Interviewer: The target is a bacterial four helix bundle protein, with this sequence: MKQENVILEKSFAFSVSIVKLHKLLRAERVEREICSQLLKSGTSIGANVEEAIGGSSRKDFIHKLEIAYREARETKYWLRLIHTTEDSMRPMLQETLERCDQLIKILTAILNTSKSSSVST

The starting binder is this nanobody, numbered sequentially along its chain: QVQLQESGGGLVQAGGSLRLSCAASEHLPVIYAYGWFRQAPGKEREFVAAIKYVGGKTYYADSVKGRFTISRDNAKRTQYLQMSSLKPEDTAVYYCAARDDPSIPIRSEDNAYWGQGTQVTVSS

In silico complex, binder last:
């Protein structure tokens, strides 16, 4: 399976998990603004992956994936913050953190490959 | 495509014990609660027990309270129903469930992921 298909599938599944995690965090009365930031950044990863794959140029593809990468790093920050401050949610936050780290690794690999190829032209 | 799989059912004499297990076929996205339901022949499916993921609070139907214990092993991602002091009226197909929506009542069947069921038969 191509890495582009993998990142598309995994980033969408991650977005679904973020939406559901947001519901649970709000039910557990985690601070509203923190939950909102997590939701925005966490779902933006997949949105930018979709735009990258749907784009018409290699430059646009790389640009959109770089945005997805930065959103994944921000998402990791919010997850770590909640993981540290909300003991009762810790195991679920740990699992989501691991999935976020997987996305970061995949995005890094795709970007490295894409940028190496662009140098040759 | 999450599927839950029960195990541990079978035939047991009245007064005996069984432990049911339930595992997901893959990682469930985010879970609010796990539960067990049962359906005896000719009856509607009924709530047996539930455990919330956060905090681990447990809930039981009155008919099983004090005899059944629900638990979860987070490392194995497996939930258990320990059944003791079994009675013939506990005979049923037992279904495990998982729920990802906190707005739905803990005892409700709505919006749950379901197993295929395991038969428990309690002989007199």
């Amino acid at each position: 399976m191509k890495q582009e298909n993998v990142i598309l599938e995994k980033s969408f599944a991650f977005s679904v998990s973020i939406v559901k995690l947001h519901k649970l965090l709000r039910a557990e009365r985690v601070e509203r603004e923190i939950c909102s930031q997590l939701l925005k950044s966490g779902t933006s990863i997949g949105a930018n992956v979709e735009e990258a794959i749907g784009g018409s140029s290699r430059k646009d593809f790389i640009h959109k994936l770089e945005i997805a990468y930065r959103e994944a790093r921000e998402t990791k920050y919010w997850l770590r913050l909640i993981h540290t401050t909300e003991d009762s949610m810790r195991p679920m936050l740990q699992e989501t953190l691991e999935r976020c780290d997987q996305l970061i690794k995949i995005l890094t690999a795709i970007l490295n490959t894409s940028k190496s190829s662009s140098v040759s032209t | 495509q999450v599927q839950l799989q029960e195990s541990g059912g079978g035939l047991v004499q009245a007064g005996g014990s069984l432990r049911l297990s339930c595992a997901a076929s893959e990682h469930l996205p985010v879970i609010y609660a796990y539960g067990w339901f049962r359906q005896a022949p000719g009856k509607e499916r009924e709530f047996v027990a539930a455990i919330k993921y956060v905090g681990g609070k447990t809930y039981y139907a009155d008919s099983v309270k004090g005899r059944f214990t629900i638990s979860r092993d987070n490392a194995k991602r497996t939930q258990y129903l320990q059944m003791s002091s079994l009675k013939p009226e506990d005979t049923a197909v037992y279904y495990c469930a998982a729920r990802d929506d906190p707005s739905i009542p803990i005892r409700s069947e709505d919006n749950a992921y379901w197993g295929q069921g395991t038969q428990v038969t309690v002989s007199s």

Designer: All structures and effects on binding here are computed, and none has been measured in an experiment.

Interviewer: What happens with the binder mutations Pro29 to Thr in CDR1 and Val54 to Ala in CDR2?

Designer: Predicted binding is improved, and both are carried forward. The starting binder cannot be placed reliably on the target, but this variant can. Its Thr29 grazes target Lys20, and Ala54 rests against target Glu28 and Ser88. Since the mutations come together, neither can take the credit alone.

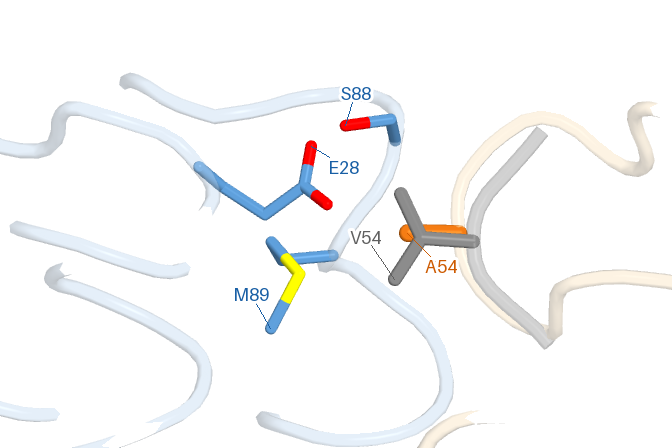
Val54 to Ala is shown near target Glu28, Ser88 and Met89, with the old side chain gray, the new one orange and target residues blue. The close-ups each come from a single predicted structure, whose polar contacts are dashed; only those that persist from model to model count as bonds in the text.

Interviewer: What about Pro102 to Gly in CDR3?

Designer: That is far inferior by the score, so proline stays. Pro102 lies against Lys23, Leu24 and Ala27 on a target helix, whereas the glycine variant has no dependable placement. Removing the ring probably costs both nonpolar contact and loop stiffness.

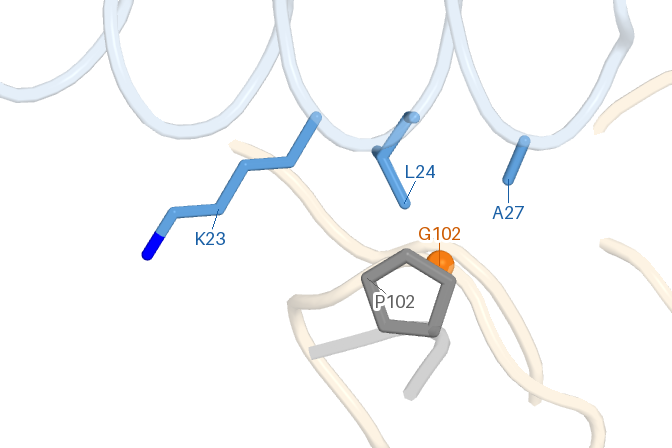
Pro102 to Gly is shown with target Lys23, Leu24 and Ala27.

Interviewer: And Ile31 to Val in CDR1, together with Tyr53 to Arg in CDR2?

Designer: Predicted binding is reduced, and the pair is dropped. Ile31 brushes target Leu24 and Met92, while Tyr53 sits against target Pro91 and Met92. With the mutations, the binder's position becomes uncertain. A charged arginine may suit that nonpolar patch poorly, but the two effects cannot be separated.

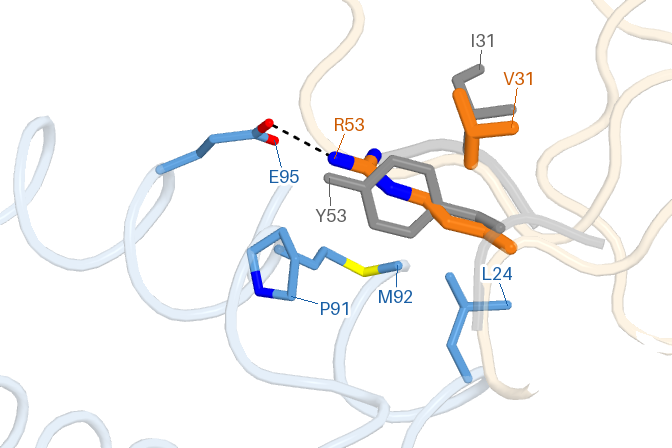
Ile31 to Val and Tyr53 to Arg are shown with target Leu24, Pro91, Met92 and Glu95.

Interviewer: How does Val30 to Asn in the binder's CDR1 fare?

Designer: It is predicted to destabilize the complex greatly, so valine remains. Val30 nestles among target Ser17, Lys20, Leu21 and Leu24, and with asparagine no clear binding mode emerges. A polar amide next to two leucines would probably give up water without finding good hydrogen bond partners.

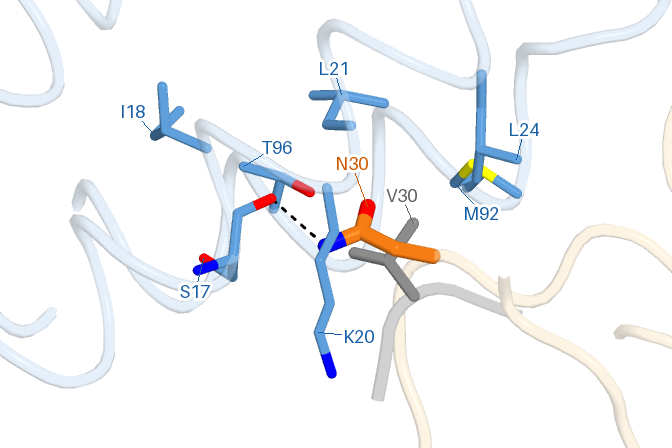
Val30 to Asn is shown with target Ser17, Ile18, Lys20, Leu21, Leu24, Met92 and Thr96.

Interviewer: What does Lys52 to Asn do in CDR2?

Designer: It is predicted to be harmful and is not kept. Lys52 forms a salt bridge with target Glu28. Asparagine is shorter and neutral, so it cannot supply that pairing, which may be why the variant lacks a well-defined position on the target.

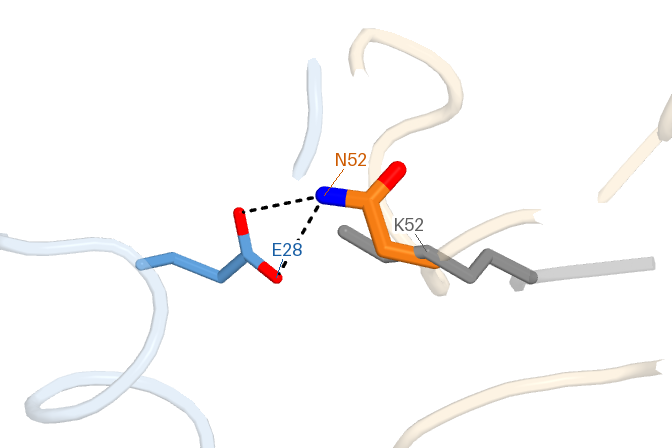
Lys52 to Asn is shown with target Glu28.

Interviewer: And Asp100 to Val in CDR3?

Designer: Predicted binding is sharply reduced, so aspartate stays. Asp100 lies against target Lys20 and forms a salt bridge with it. The valine variant's contacts cannot be assigned with confidence, but loss of the negative charge is a likely cause.

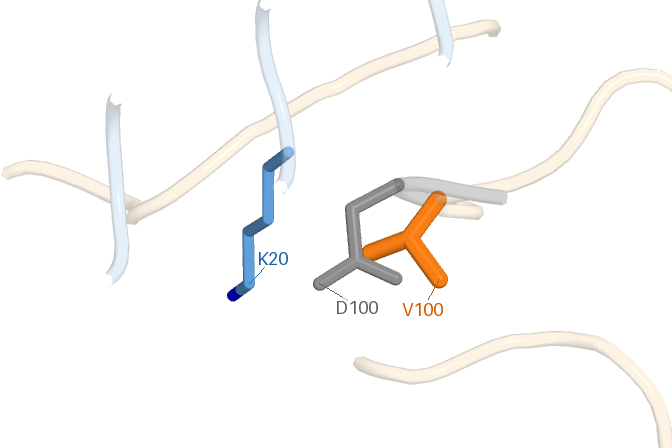
Asp100 to Val is laid onto the earlier design's pose beside target Lys20.

Interviewer: What comes of Asn111 to Leu, also in CDR3?

Designer: It is far superior by the score and joins the best design so far. Neither side chain makes a lasting contact with the target. Elsewhere, binder Tyr53 gains a hydrogen bond to the backbone of target Met92 and loses its packing with target Pro91, while binder Pro102 comes away from target Leu24. Leucine may act through the shape of the loop, though the contacts do not establish that.

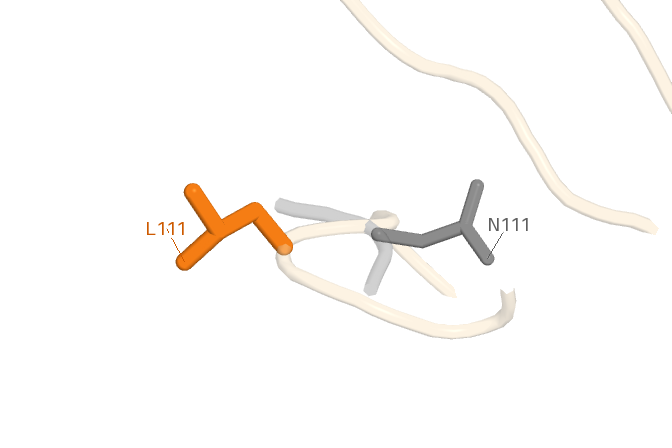
Asn111 to Leu is shown with no target residue close enough to draw.

Interviewer: How about Arg107 to Thr in the same loop?

Designer: It is predicted to be very harmful, and arginine is retained. Neither residue engages the target steadily. Binder His27 gains packing and a hydrogen bond with target Glu95, and binder Val30 gains contact with target Ser17, so the contacts do not explain the loss.

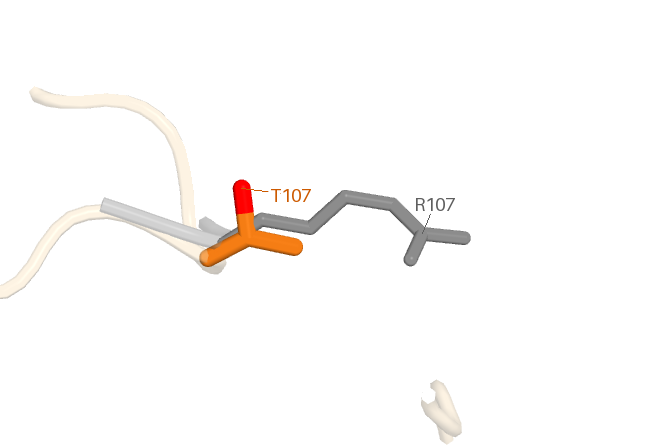
Arg107 to Thr is shown with no target residue within drawing range.

Interviewer: What is the effect of Tyr113 to Met in CDR3?

Designer: The variant is inferior by the score and is set aside. Tyr113 just reaches target Lys20, while methionine has no consistent partner on the target. That light contact may matter, or the aromatic ring may help support the loop.

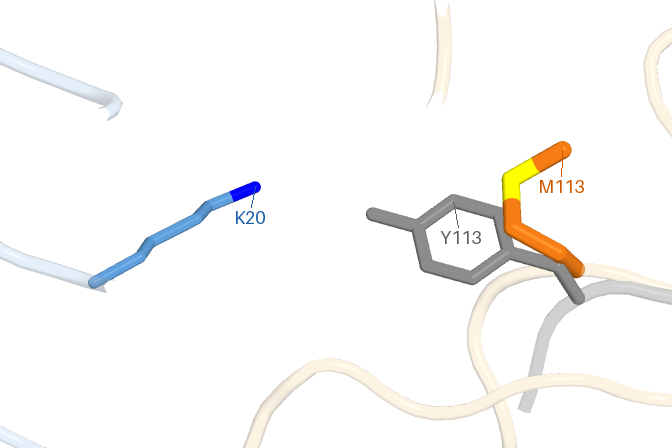
Tyr113 to Met is shown with target Lys20.

Interviewer: And Tyr53 to Val in CDR2?

Designer: Predicted binding is greatly reduced, so tyrosine stays. Tyr53 both leans on target Met92 and hydrogen bonds to its backbone. Valine touches target Pro91 and Met92 but has no hydroxyl for that bond. Binder Gly55 gains a backbone-to-backbone hydrogen bond with target Ser88, and binder Pro102 regains target Leu24, yet these apparently cannot replace what tyrosine provides.

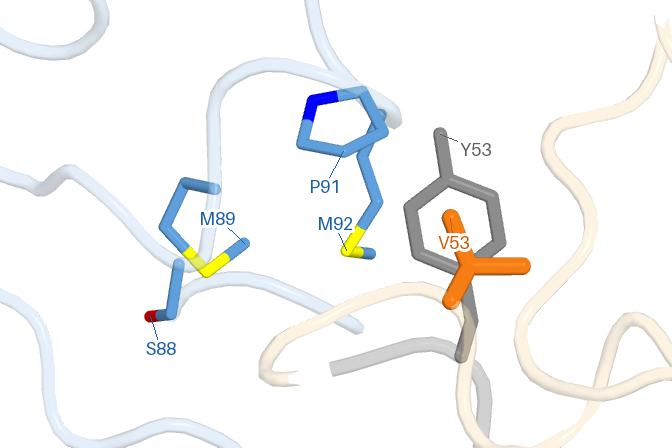
Tyr53 to Val is shown with target Ser88, Met89, Pro91 and Met92.

Interviewer: What happens with Asp100 to Tyr in CDR3?

Designer: It is predicted to destabilize the complex severely and is discarded. Tyrosine cannot keep the salt bridge to target Lys20, and the binder's placement becomes unreliable. Both a small and a large neutral replacement fare badly here, which suggests that the charge matters.

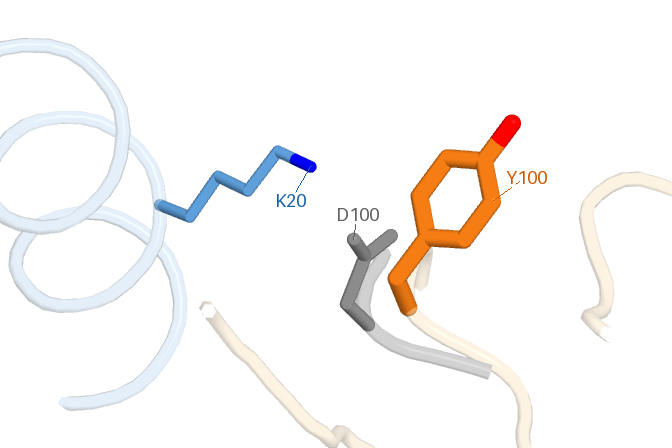
Asp100 to Tyr is laid onto the earlier design's pose beside target Lys20.

Interviewer: How does Ala54 to Trp in CDR2 turn out?

Designer: By the score it is far inferior, so alanine remains. Ala54 contacts target Glu28, while tryptophan reaches the target's Leu25 and Val30 as well. Meanwhile, the binder's own Val30 loses contact with target Leu24. The bulky ring may shift the binder and disturb its fit elsewhere.

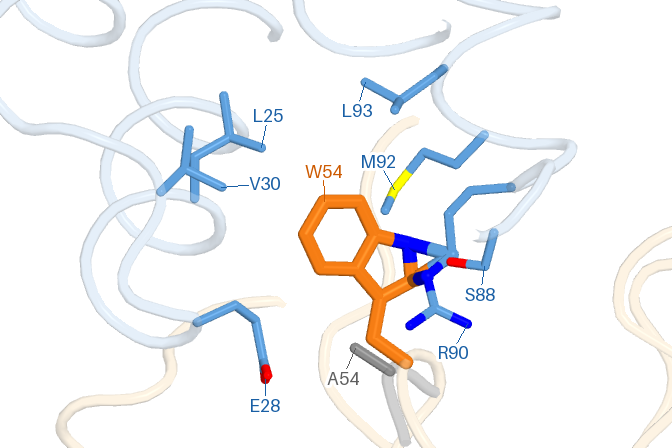
Ala54 to Trp is shown with target Leu25, Glu28, Val30, Ser88, Arg90, Met92 and Leu93.

Interviewer: What about Ile31 to Tyr in CDR1 with Pro102 to Gln in CDR3?

Designer: Together they are predicted to be very harmful, and neither is kept. Ile31 lightly touches target Leu24 and Met92, and Pro102 rests on target Lys23 and Ala27, but the variant has no trustworthy binding mode. Losing proline could be enough, as the glycine variant suggests, although the tyrosine may contribute.

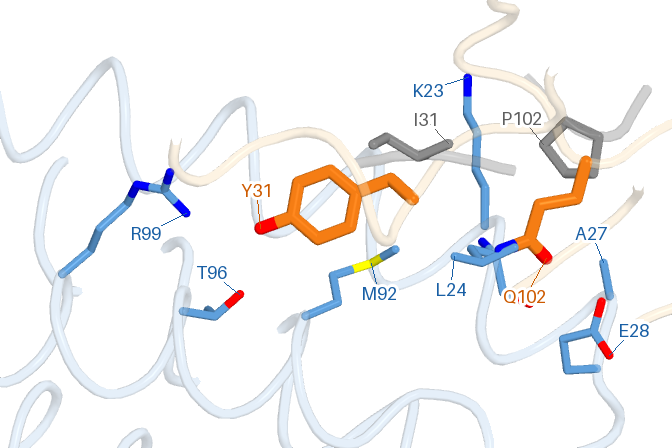
Ile31 to Tyr and Pro102 to Gln are laid onto the earlier design's pose near target Lys23, Leu24, Ala27, Glu28, Met92, Thr96 and Arg99.

Interviewer: And Glu26 to His in CDR1?

Designer: Predicted binding is improved, making this the best design so far. Glu26 has no stable contact with the target, whereas His26 grazes target Glu95. Removing a negative charge near that glutamate may ease repulsion, which could matter more than the faint contact itself.

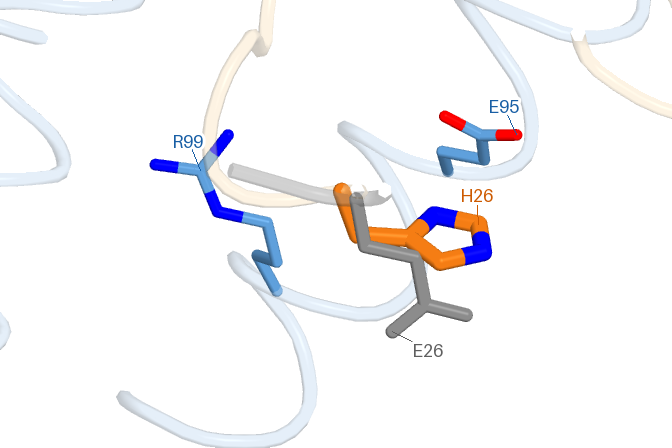
Glu26 to His is shown with target Glu95 and Arg99.

Interviewer: What does Ala112 to Gly do in CDR3?

Designer: Predicted binding is essentially unchanged, so alanine stays. Neither residue holds a contact with the target, and the methyl group appears to matter little.

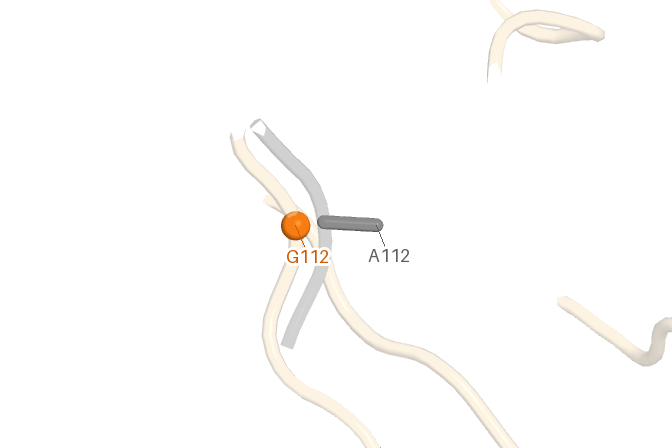
Ala112 to Gly is shown with no target residue near enough to draw.

Interviewer: And Asp110 to Arg combined with Ala112 to Gly, both in CDR3?

Designer: The pair is predicted to be about harmless, but brings no clear gain and is not adopted. Neither position engages the target steadily before or after, which may be why even a charge reversal is tolerated.

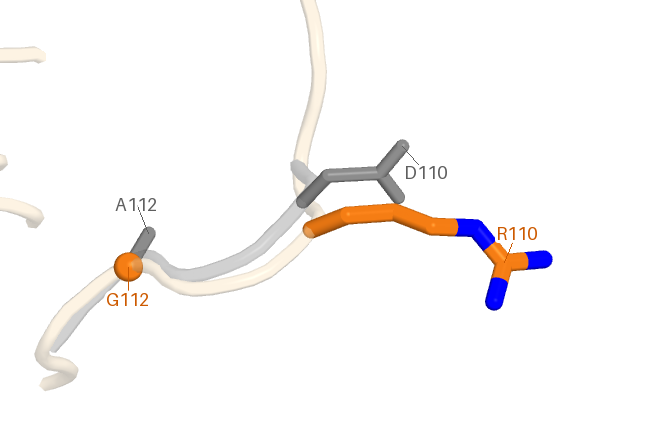
Asp110 to Arg and Ala112 to Gly are shown with no target residue within drawing range.

Interviewer: How does Ala54 to Asn in CDR2 fare?

Designer: Predicted binding is strongly reduced, and alanine is retained. Ala54 sits against target Glu28, while the asparagine variant cannot be positioned with confidence. Taken with the tryptophan result, and more tentatively the starting valine, this suggests a site that favors a very small side chain.

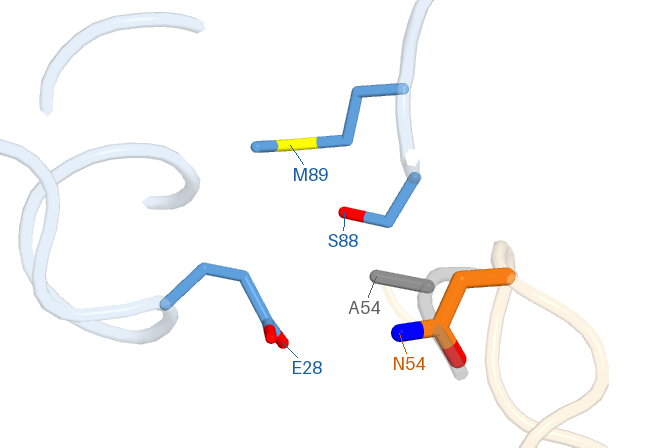
Ala54 to Asn is laid onto the earlier design's pose near target Glu28, Ser88 and Met89.

Interviewer: Which design is best overall?

Designer: The one carrying Glu26 to His, Pro29 to Thr, Val54 to Ala and Asn111 to Leu. It is far superior to the start by the score, and its interface is predicted with confidence. Its sequence is: QVQLQESGGGLVQAGGSLRLSCAASHHLTVIYAYGWFRQAPGKEREFVAAIKYAGGKTYYADSVKGRFTISRDNAKRTQYLQMSSLKPEDTAVYYCAARDDPSIPIRSEDLAYWGQGTQVTVSS

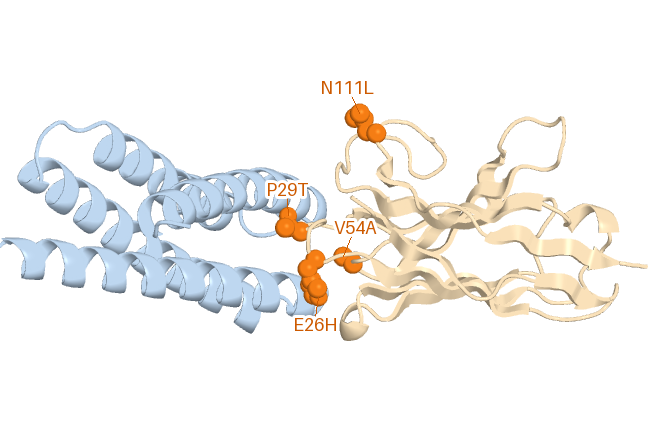
The whole final complex is shown with the target pale blue, the binder pale orange and the side chains that differ from the start as orange spheres.

Interviewer: So what does this target want from a binder?

Designer: The predictions favor a nonpolar center with matched charges around it. Binder Val30 fits against target Lys20, Leu21, Leu24 and Met92, with binder Tyr32 also on Leu24. Binder Pro102 covers target Lys23 and Ala27. Binder Tyr53 lies against target Met89 and Met92 and hydrogen bonds to the Met92 backbone, while the small Ala54 beside it meets target Glu28.

Around that center, they favor a negative side chain at binder position 100 for target Lys20 and a positive one at 52 for target Glu28. In the final model, binder Tyr113 also hydrogen bonds to target Lys20, binder Thr29 rests on target Ser17 and Arg99, and the binder's framework Arg77 forms a salt bridge with target Glu95. No variant tests Tyr32 or Arg77.

On the binder, the predictions also favor His26 over glutamate, and Leu111 and Arg107 even though those two have no steady hold on the target. They argue against a polar residue at 30, a larger one at 54, neutralizing 52 or 100, and replacing Tyr53, Pro102 or Tyr113.